# Shaping a nanobody against a DJ-1 family protein

The target, a DJ-1 family protein from Bacteroidales: MNVSYLFLAPGFEEMEAIAVVDILRRGGLDVRTVSVGGGNEVTGAHQITIRADLSLEQIRPEEAECLIFPGGMPGAQHLSECEKLMTILQHHYDQERTVAAICAAPALVLSHLKTNRKLRVTCYPGFEKYLPDFEVVTDGVVVDGKMITGKGPGFAIPFGLAVLEQLRSAQVAGDVADGMLLL

The starting nanobody: QVQLVETGGGLVQAGGSLRLSCAASGSTELIRIMGWFRQAPGKEREFVATIRLSTGETYYADSVKGRFTISRDNGKNMVYLQMHSLKPEDTAIYYCAAIAYRLDRLGGRFDYWGQGTQVTVSS

The target site combines a helical surface, running from Ile157 to Asp178, with the strand residues Val141 and Val143 and a tail of leucines, Leu181 to Leu183. Much of it is nonpolar, but Glu165, Asp175 and Asp178 add negative charge.

Numbering is sequential along each chain rather than by an antibody scheme. Here, residues numbered 141 or higher are the target's, and the rest are the binder's. All structures and binding outcomes come from computation, not measurement.

## 1. p.Arg32Lys/p.Tyr101Phe

Q: Arg32 in CDR1 forms a salt bridge with Asp175, packs against Gly174, Asp178 and Leu183, and hydrogen-bonds to the backbone of Gln171 and Gly174. Tyr101 in CDR3 hydrogen-bonds to Glu165 and covers Ala173, Gly174 and Ala177. Is p.Arg32Lys/p.Tyr101Phe neutral for binding?

A: Yes, it is predicted to be about neutral. Those hydrogen bonds go, while the salt bridge and packing survive. The bonds may matter little, or the substitutions may offset each other. The start remains the parent sequence, which only an improved mutant replaces.

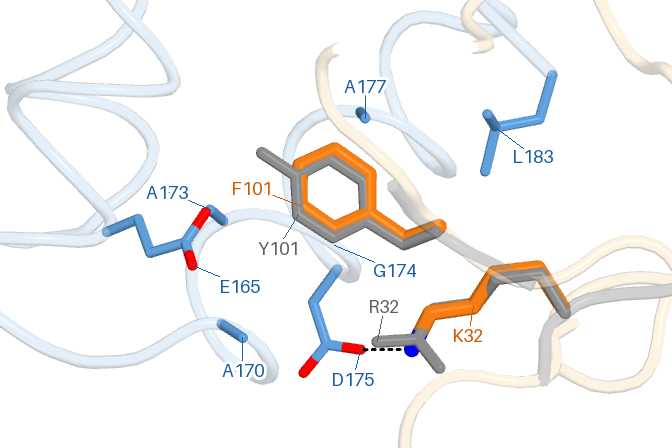
Close-up of p.Arg32Lys/p.Tyr101Phe, with old side chains gray, new ones orange, and target residues, including Glu165 and Asp175, blue. Throughout, dashed lines are the polar contacts of just the one model drawn; the text counts only contacts that most of the models share.

## 2. p.Tyr101Lys/p.Gly107Ala

Q: Tyr101 covers small helix residues, and Gly107 in CDR3 shares a backbone hydrogen bond with Leu182. Does p.Tyr101Lys/p.Gly107Ala hold the target as well as before?

A: No, its predicted hold is far weaker, and no reliable complex emerges. Lysine may be a poor substitute for a ring on this nonpolar patch, but either change could be responsible.

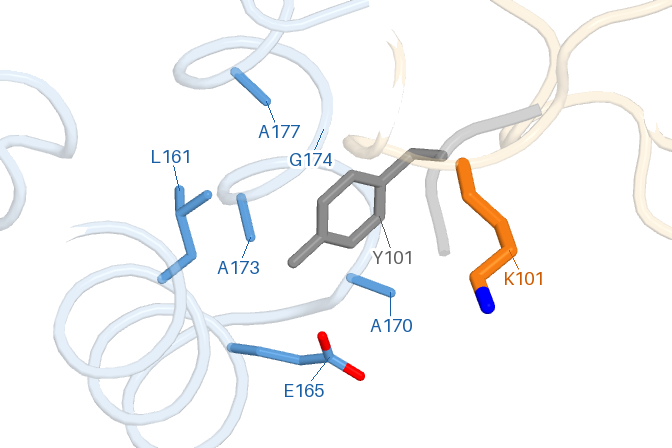
p.Tyr101Lys laid onto the parent's pose, near Glu165, Ala173 and Ala177.

## 3. p.Ile33Leu/p.Leu103Phe

Q: Ile33 in CDR1 only grazes Leu183, while Leu103 in CDR3 rests on Pro158, Leu161 and Ala162. Does p.Ile33Leu/p.Leu103Phe make a weaker binder?

A: No, a stronger one is predicted, and it becomes the parent sequence. Phe103 keeps Leu161 and Ala162 and trades Pro158 for Val141 and Val143. Leu33 settles against Leu183, and Leu106 picks up Leu182. Broader hydrophobic contact probably helps, though neither substitution is isolated.

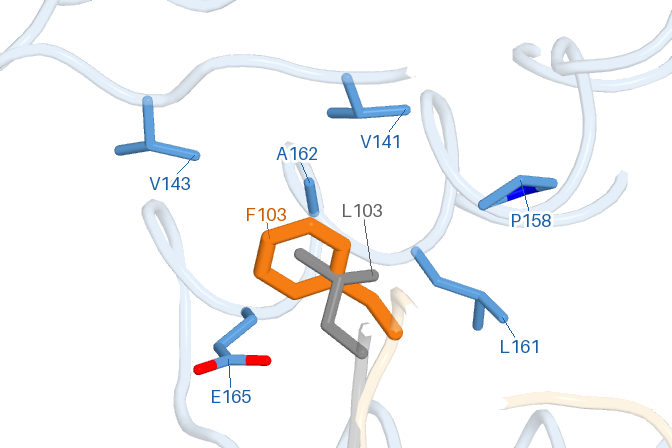
p.Leu103Phe among Val141, Val143, Leu161 and Ala162.

## 4. p.Phe103Thr/p.Gly107Trp

Q: Phe103 spans the strand valines and the helix, and Gly107 bonds to the Leu182 backbone. Is p.Phe103Thr/p.Gly107Trp expected to increase affinity?

A: No, a large decrease is expected, and the binder cannot be placed reliably. Threonine is probably too short and polar to replace the ring, and tryptophan may also disturb the loop.

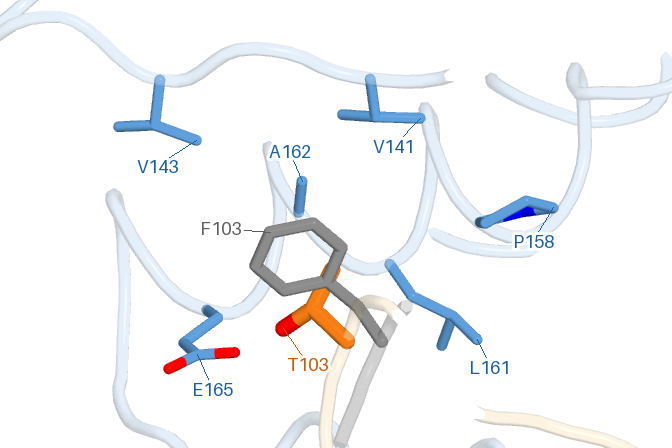
p.Phe103Thr with Val141, Val143, Leu161 and Ala162.

## 5. p.Tyr101Phe/p.Gly107Phe

Q: Tyr101 bonds to Glu165 and now touches Ala170, Ala173, Gly174, Ala177 and Leu183. Gly107 pairs with Leu182. Does p.Tyr101Phe/p.Gly107Phe raise, lower or preserve binding?

A: It lowers predicted binding. Phe101 gains Leu161 but loses Glu165 and Ala170, while Phe107 keeps the backbone bond and leans on Leu182. Arg32 shifts its packing from Asp178 to Asp175 and loses its bond to Gly174. The missing hydroxyl or an altered loop may outweigh the added contacts.

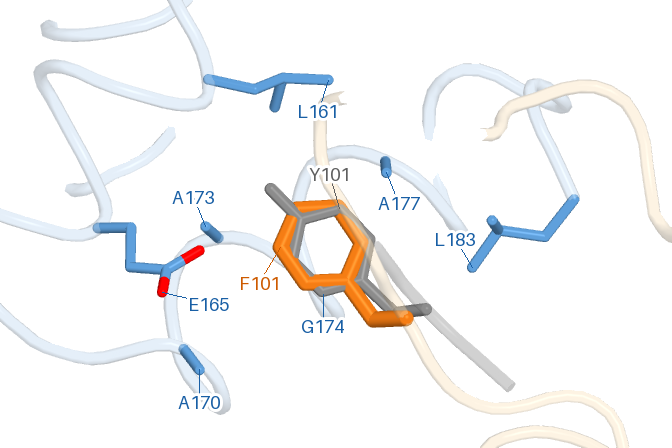
p.Tyr101Phe beside Leu161, Glu165 and Ala170.

## 6. p.Arg52Tyr/p.Gly107Val

Q: Arg52 in CDR2 forms a salt bridge with Asp178, and Gly107 meets the Leu182 backbone. What happens to binding with p.Arg52Tyr/p.Gly107Val?

A: Predicted binding deteriorates sharply, leaving no trustworthy structure. Tyrosine cannot supply arginine's positive charge, and branched valine restricts the backbone, so both may contribute.

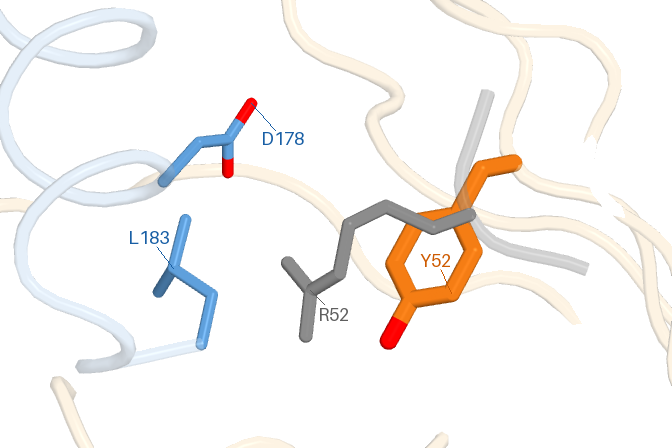
p.Arg52Tyr near Asp178 and Leu183.

## 7. p.Tyr101Phe/p.Phe103Leu

Q: Tyr101 reaches Glu165, while Phe103 touches Val141, Val143, Leu161 and Ala162. Is p.Tyr101Phe/p.Phe103Leu a neutral change?

A: No, it is predicted to be highly detrimental, and the binder's placement becomes uncertain. Removing both the hydroxyl at 101 and the ring at 103 may loosen CDR3. Yet mutant 1 tolerates this same pair of residues, so the surrounding sequence seems to matter.

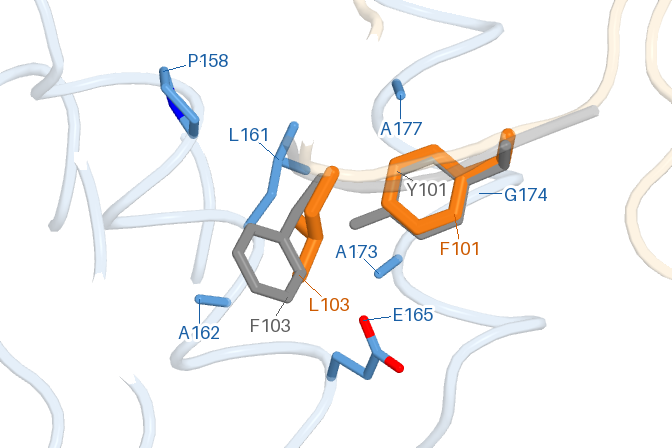
p.Tyr101Phe/p.Phe103Leu against Pro158, Leu161, Glu165 and Ala177.

## 8. p.Gly107Ala

Q: Gly107 hydrogen-bonds to Leu182 through backbone atoms alone. Does p.Gly107Ala hold on as well as its parent?

A: No, it is predicted to hold on far less well, with no dependable bound arrangement. One methyl group is enough, so replacing glycine may also contribute in mutants 2, 4 and 6. The loop may favor a shape that glycine adopts most easily. Bulk alone cannot explain it, since the larger Phe107 keeps the backbone bond in mutant 5.

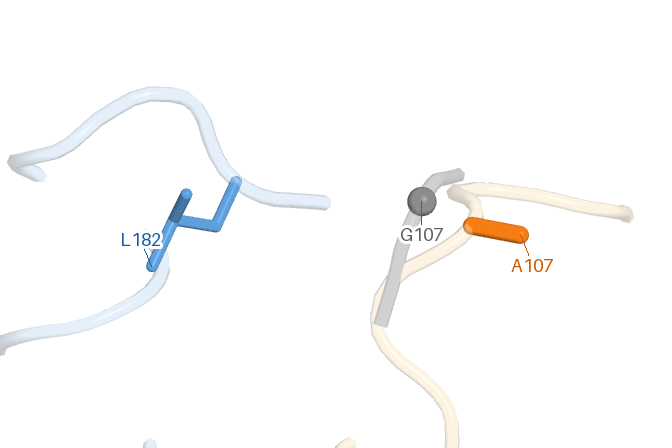
p.Gly107Ala next to Leu182.

## 9. p.Arg32Lys

Q: Arg32 pairs with Asp175, contacts Gly174, Asp178 and Leu183, and bonds to the backbone of Gln171 and Gly174. Does p.Arg32Lys weaken the binder?

A: No, it strengthens predicted binding and is carried forward. Lys32 gives up the backbone bonds but retains the salt bridge and packing, while Glu29 regains a contact with Gln171. A slimmer cation may let CDR1 sit more comfortably, although the contacts do not fully explain the gain.

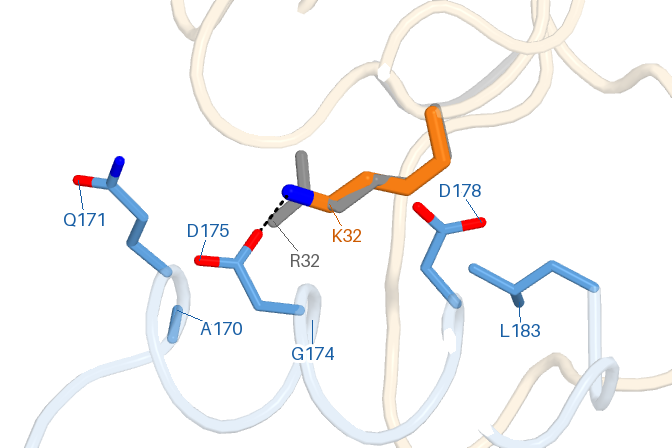
p.Arg32Lys with Gln171, Gly174, Asp175 and Asp178.

## 10. p.Phe103Trp/p.Leu106Phe

Q: Phe103 now contacts Val141, Leu161 and Ala162. Nearby in CDR3, Leu106 touches Pro158, Leu161 and Leu182. Should p.Phe103Trp/p.Leu106Phe increase affinity?

A: No, a steep decrease is expected, and no convincing complex forms. Both positions meet Leu161, so enlarging them together may overcrowd the patch despite the suitable nonpolar chemistry.

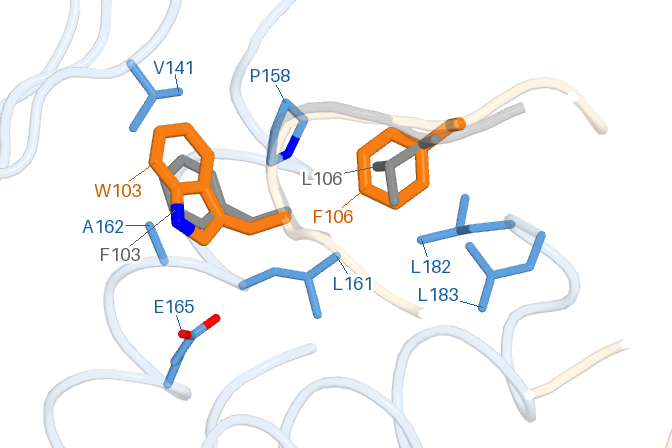
p.Phe103Trp/p.Leu106Phe around Val141, Pro158, Leu161 and Leu182.

## 11. p.Lys32Tyr/p.Arg105Leu

Q: Lys32 makes the salt bridge to Asp175, whereas Arg105 in CDR3 merely brushes Leu183. Does p.Lys32Tyr/p.Arg105Leu raise, lower or preserve binding?

A: It greatly lowers computed binding, and the new contacts cannot be read reliably. Losing the salt bridge is a plausible cause, but Arg105 could also matter through its charge or its effect on loop shape.

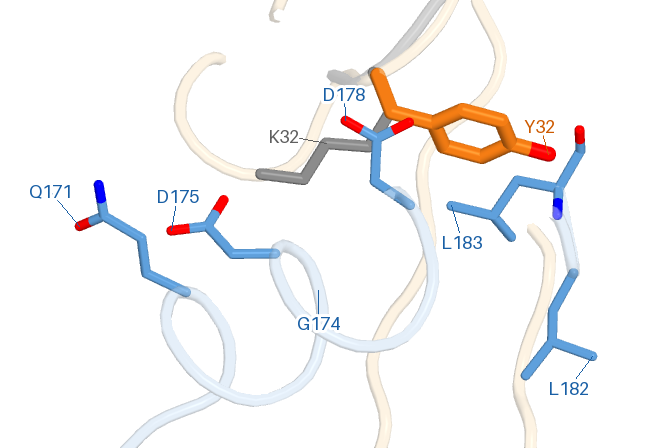
p.Lys32Tyr superimposed on the parent's pose, near Asp175, Asp178 and Leu183.

## 12. p.Leu30Tyr/p.Ile99Trp

Q: Leu30 in CDR1 lies against Ala170, and Ile99 in CDR3 against Leu183. What happens when the binder carries p.Leu30Tyr/p.Ile99Trp?

A: Modelled binding deteriorates badly, without a clear position on the target. One or both aromatic side chains may be too large for the space available.

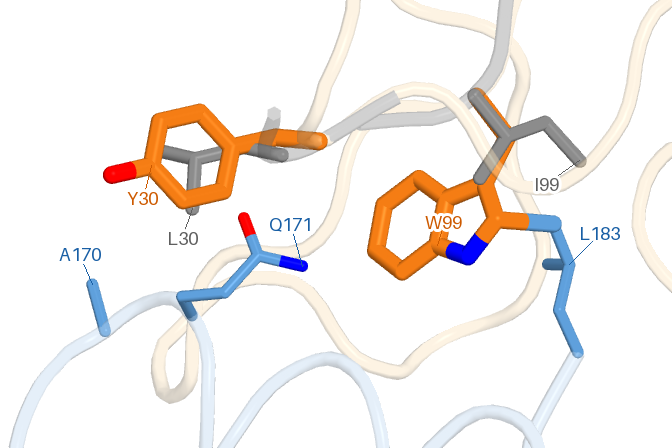
p.Leu30Tyr/p.Ile99Trp with Ala170, Gln171 and Leu183.

## 13. p.Lys32Arg/p.Tyr101Phe

Q: Lys32 pairs with Asp175, and Tyr101 bonds to Glu165 while covering Ala170, Ala173, Gly174 and Ala177. Is p.Lys32Arg/p.Tyr101Phe neutral for binding?

A: No, it is predicted to be detrimental. Arg32 keeps the salt bridge and bonds to the Gln171 backbone, but Glu29 loses Gln171 and Leu33 loses Leu183. Phe101 exchanges Glu165 and Ala170 for Leu161 and Leu183. Undoing mutant 9 probably accounts for some of the loss, and the hydroxyl's share is unresolved.

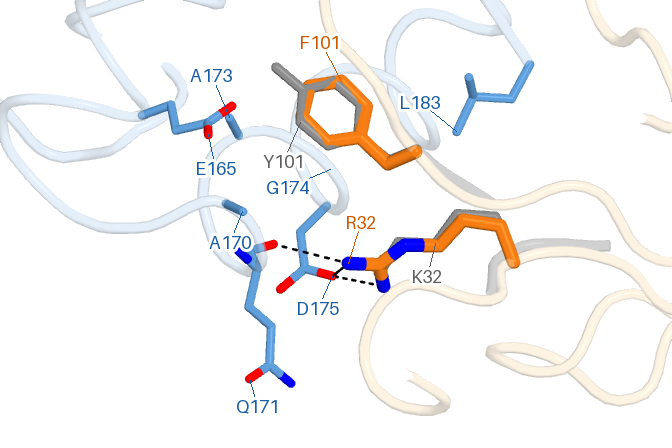
p.Lys32Arg/p.Tyr101Phe beside Glu165, Gln171, Asp175 and Leu183.

## 14. p.Glu29Asp/p.Phe103Leu

Q: Glu29 in CDR1 touches Gln171, and Phe103 sits on Val141, Leu161 and Ala162. Does p.Glu29Asp/p.Phe103Leu hold the target equally well?

A: No, its predicted grip is much weaker. Asp29 still touches Gln171, while Leu103 keeps Leu161 and Ala162 but retreats from Val141 to Pro158. Together with mutants 3 and 7, this suggests that reaching the strand matters, though Asp29 may share the blame.

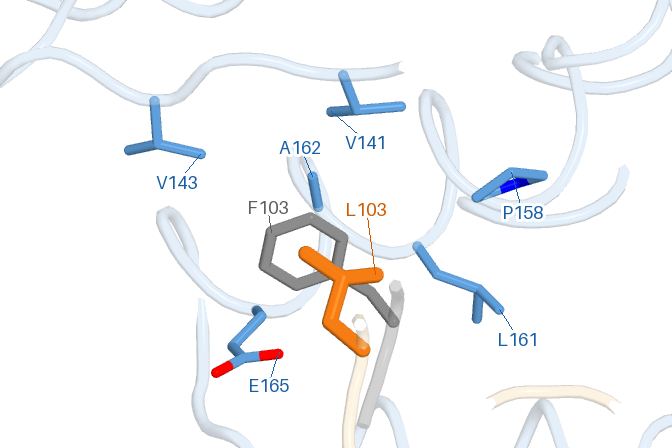
p.Phe103Leu among Val141, Val143, Pro158 and Leu161.

## 15. p.Thr28Val/p.Leu33Ile

Q: In CDR1, Thr28 has no lasting contact with the target, and Leu33 rests against Leu183. Does p.Thr28Val/p.Leu33Ile make a weaker binder?

A: No, the prediction is a stronger one, and it becomes the parent sequence. Val28 makes no persistent contact either, and Ile33 scarcely reaches Leu183. The contacts do not explain the gain, which might come from the shape of CDR1 itself.

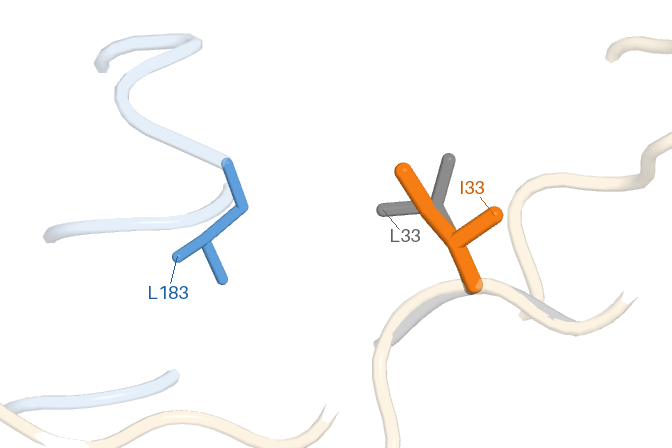
p.Leu33Ile beside Leu183.

## 16. p.Ile33Val/p.Arg52Tyr

Q: Ile33 skims Leu183, and Arg52 holds its salt bridge with Asp178. Is p.Ile33Val/p.Arg52Tyr expected to increase affinity?

A: No, a large decrease is expected. Neither new residue stays in contact with the target, although Tyr101 picks up Leu183. The lost salt bridge is the likeliest cause, but as in mutant 6, Tyr52 is not tested alone.

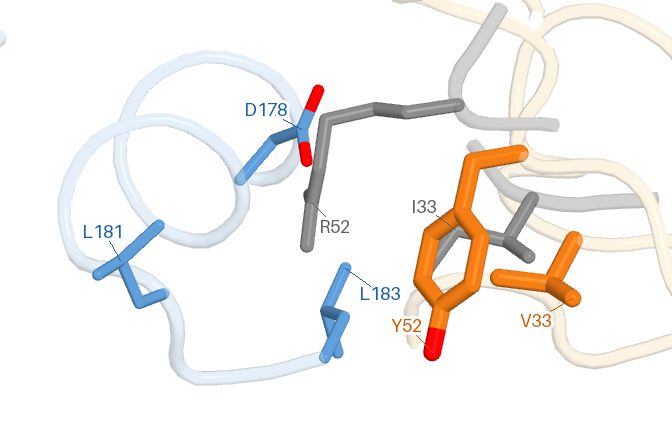
p.Ile33Val/p.Arg52Tyr near Asp178, Leu181 and Leu183.

## The resulting design

The best design is mutant 15: QVQLVETGGGLVQAGGSLRLSCAASGSVELIKIMGWFRQAPGKEREFVATIRLSTGETYYADSVKGRFTISRDNGKNMVYLQMHSLKPEDTAIYYCAAIAYRFDRLGGRFDYWGQGTQVTVSS

It differs from the start by p.Thr28Val/p.Arg32Lys/p.Leu103Phe, since position 33 returns to isoleucine. It is predicted to bind far better than the start, with moderate confidence in the modelled interface.

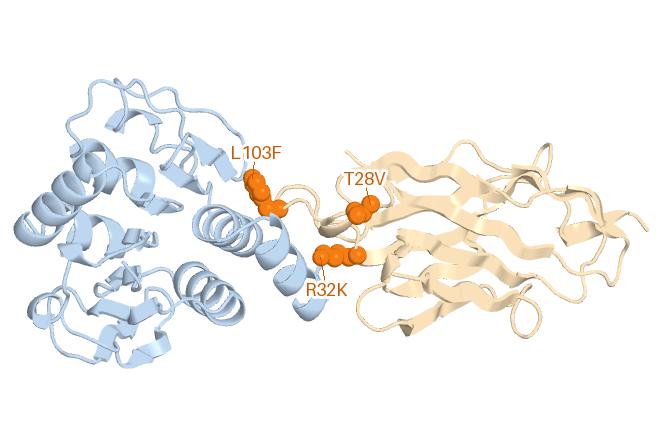
The whole final complex, with the target pale blue, the binder pale orange, and the side chains changed by p.Thr28Val/p.Arg32Lys/p.Leu103Phe as orange spheres.

## What this target wants

The predictions favor a CDR3 that fits the nonpolar surface closely. Phenylalanine at 103 links the strand valines to Leu161 and Ala162, leucine at 106 meets Pro158, Leu161 and Leu182, and glycine at 107 pairs with the Leu182 backbone. Tyrosine at 101 covers the small helix residues. Its bond to Glu165 is absent from the final model, so packing may be its steadier role.

They also favor positive charges facing the target's aspartates: lysine rather than arginine at 32 for Asp175, and arginine at 52 for Asp178, which also accepts a hydrogen bond from Ser54. Glu29 and Leu30 add contacts with Gln171 and Ala170.

The clearest change to avoid is alanine at 107, and every mutant lacking that glycine is predicted to bind worse. Paired substitutions also argue, less directly, against removing the charge at 32 or 52, putting lysine at 101, shrinking 103, or enlarging 30 with 99 or 103 with 106.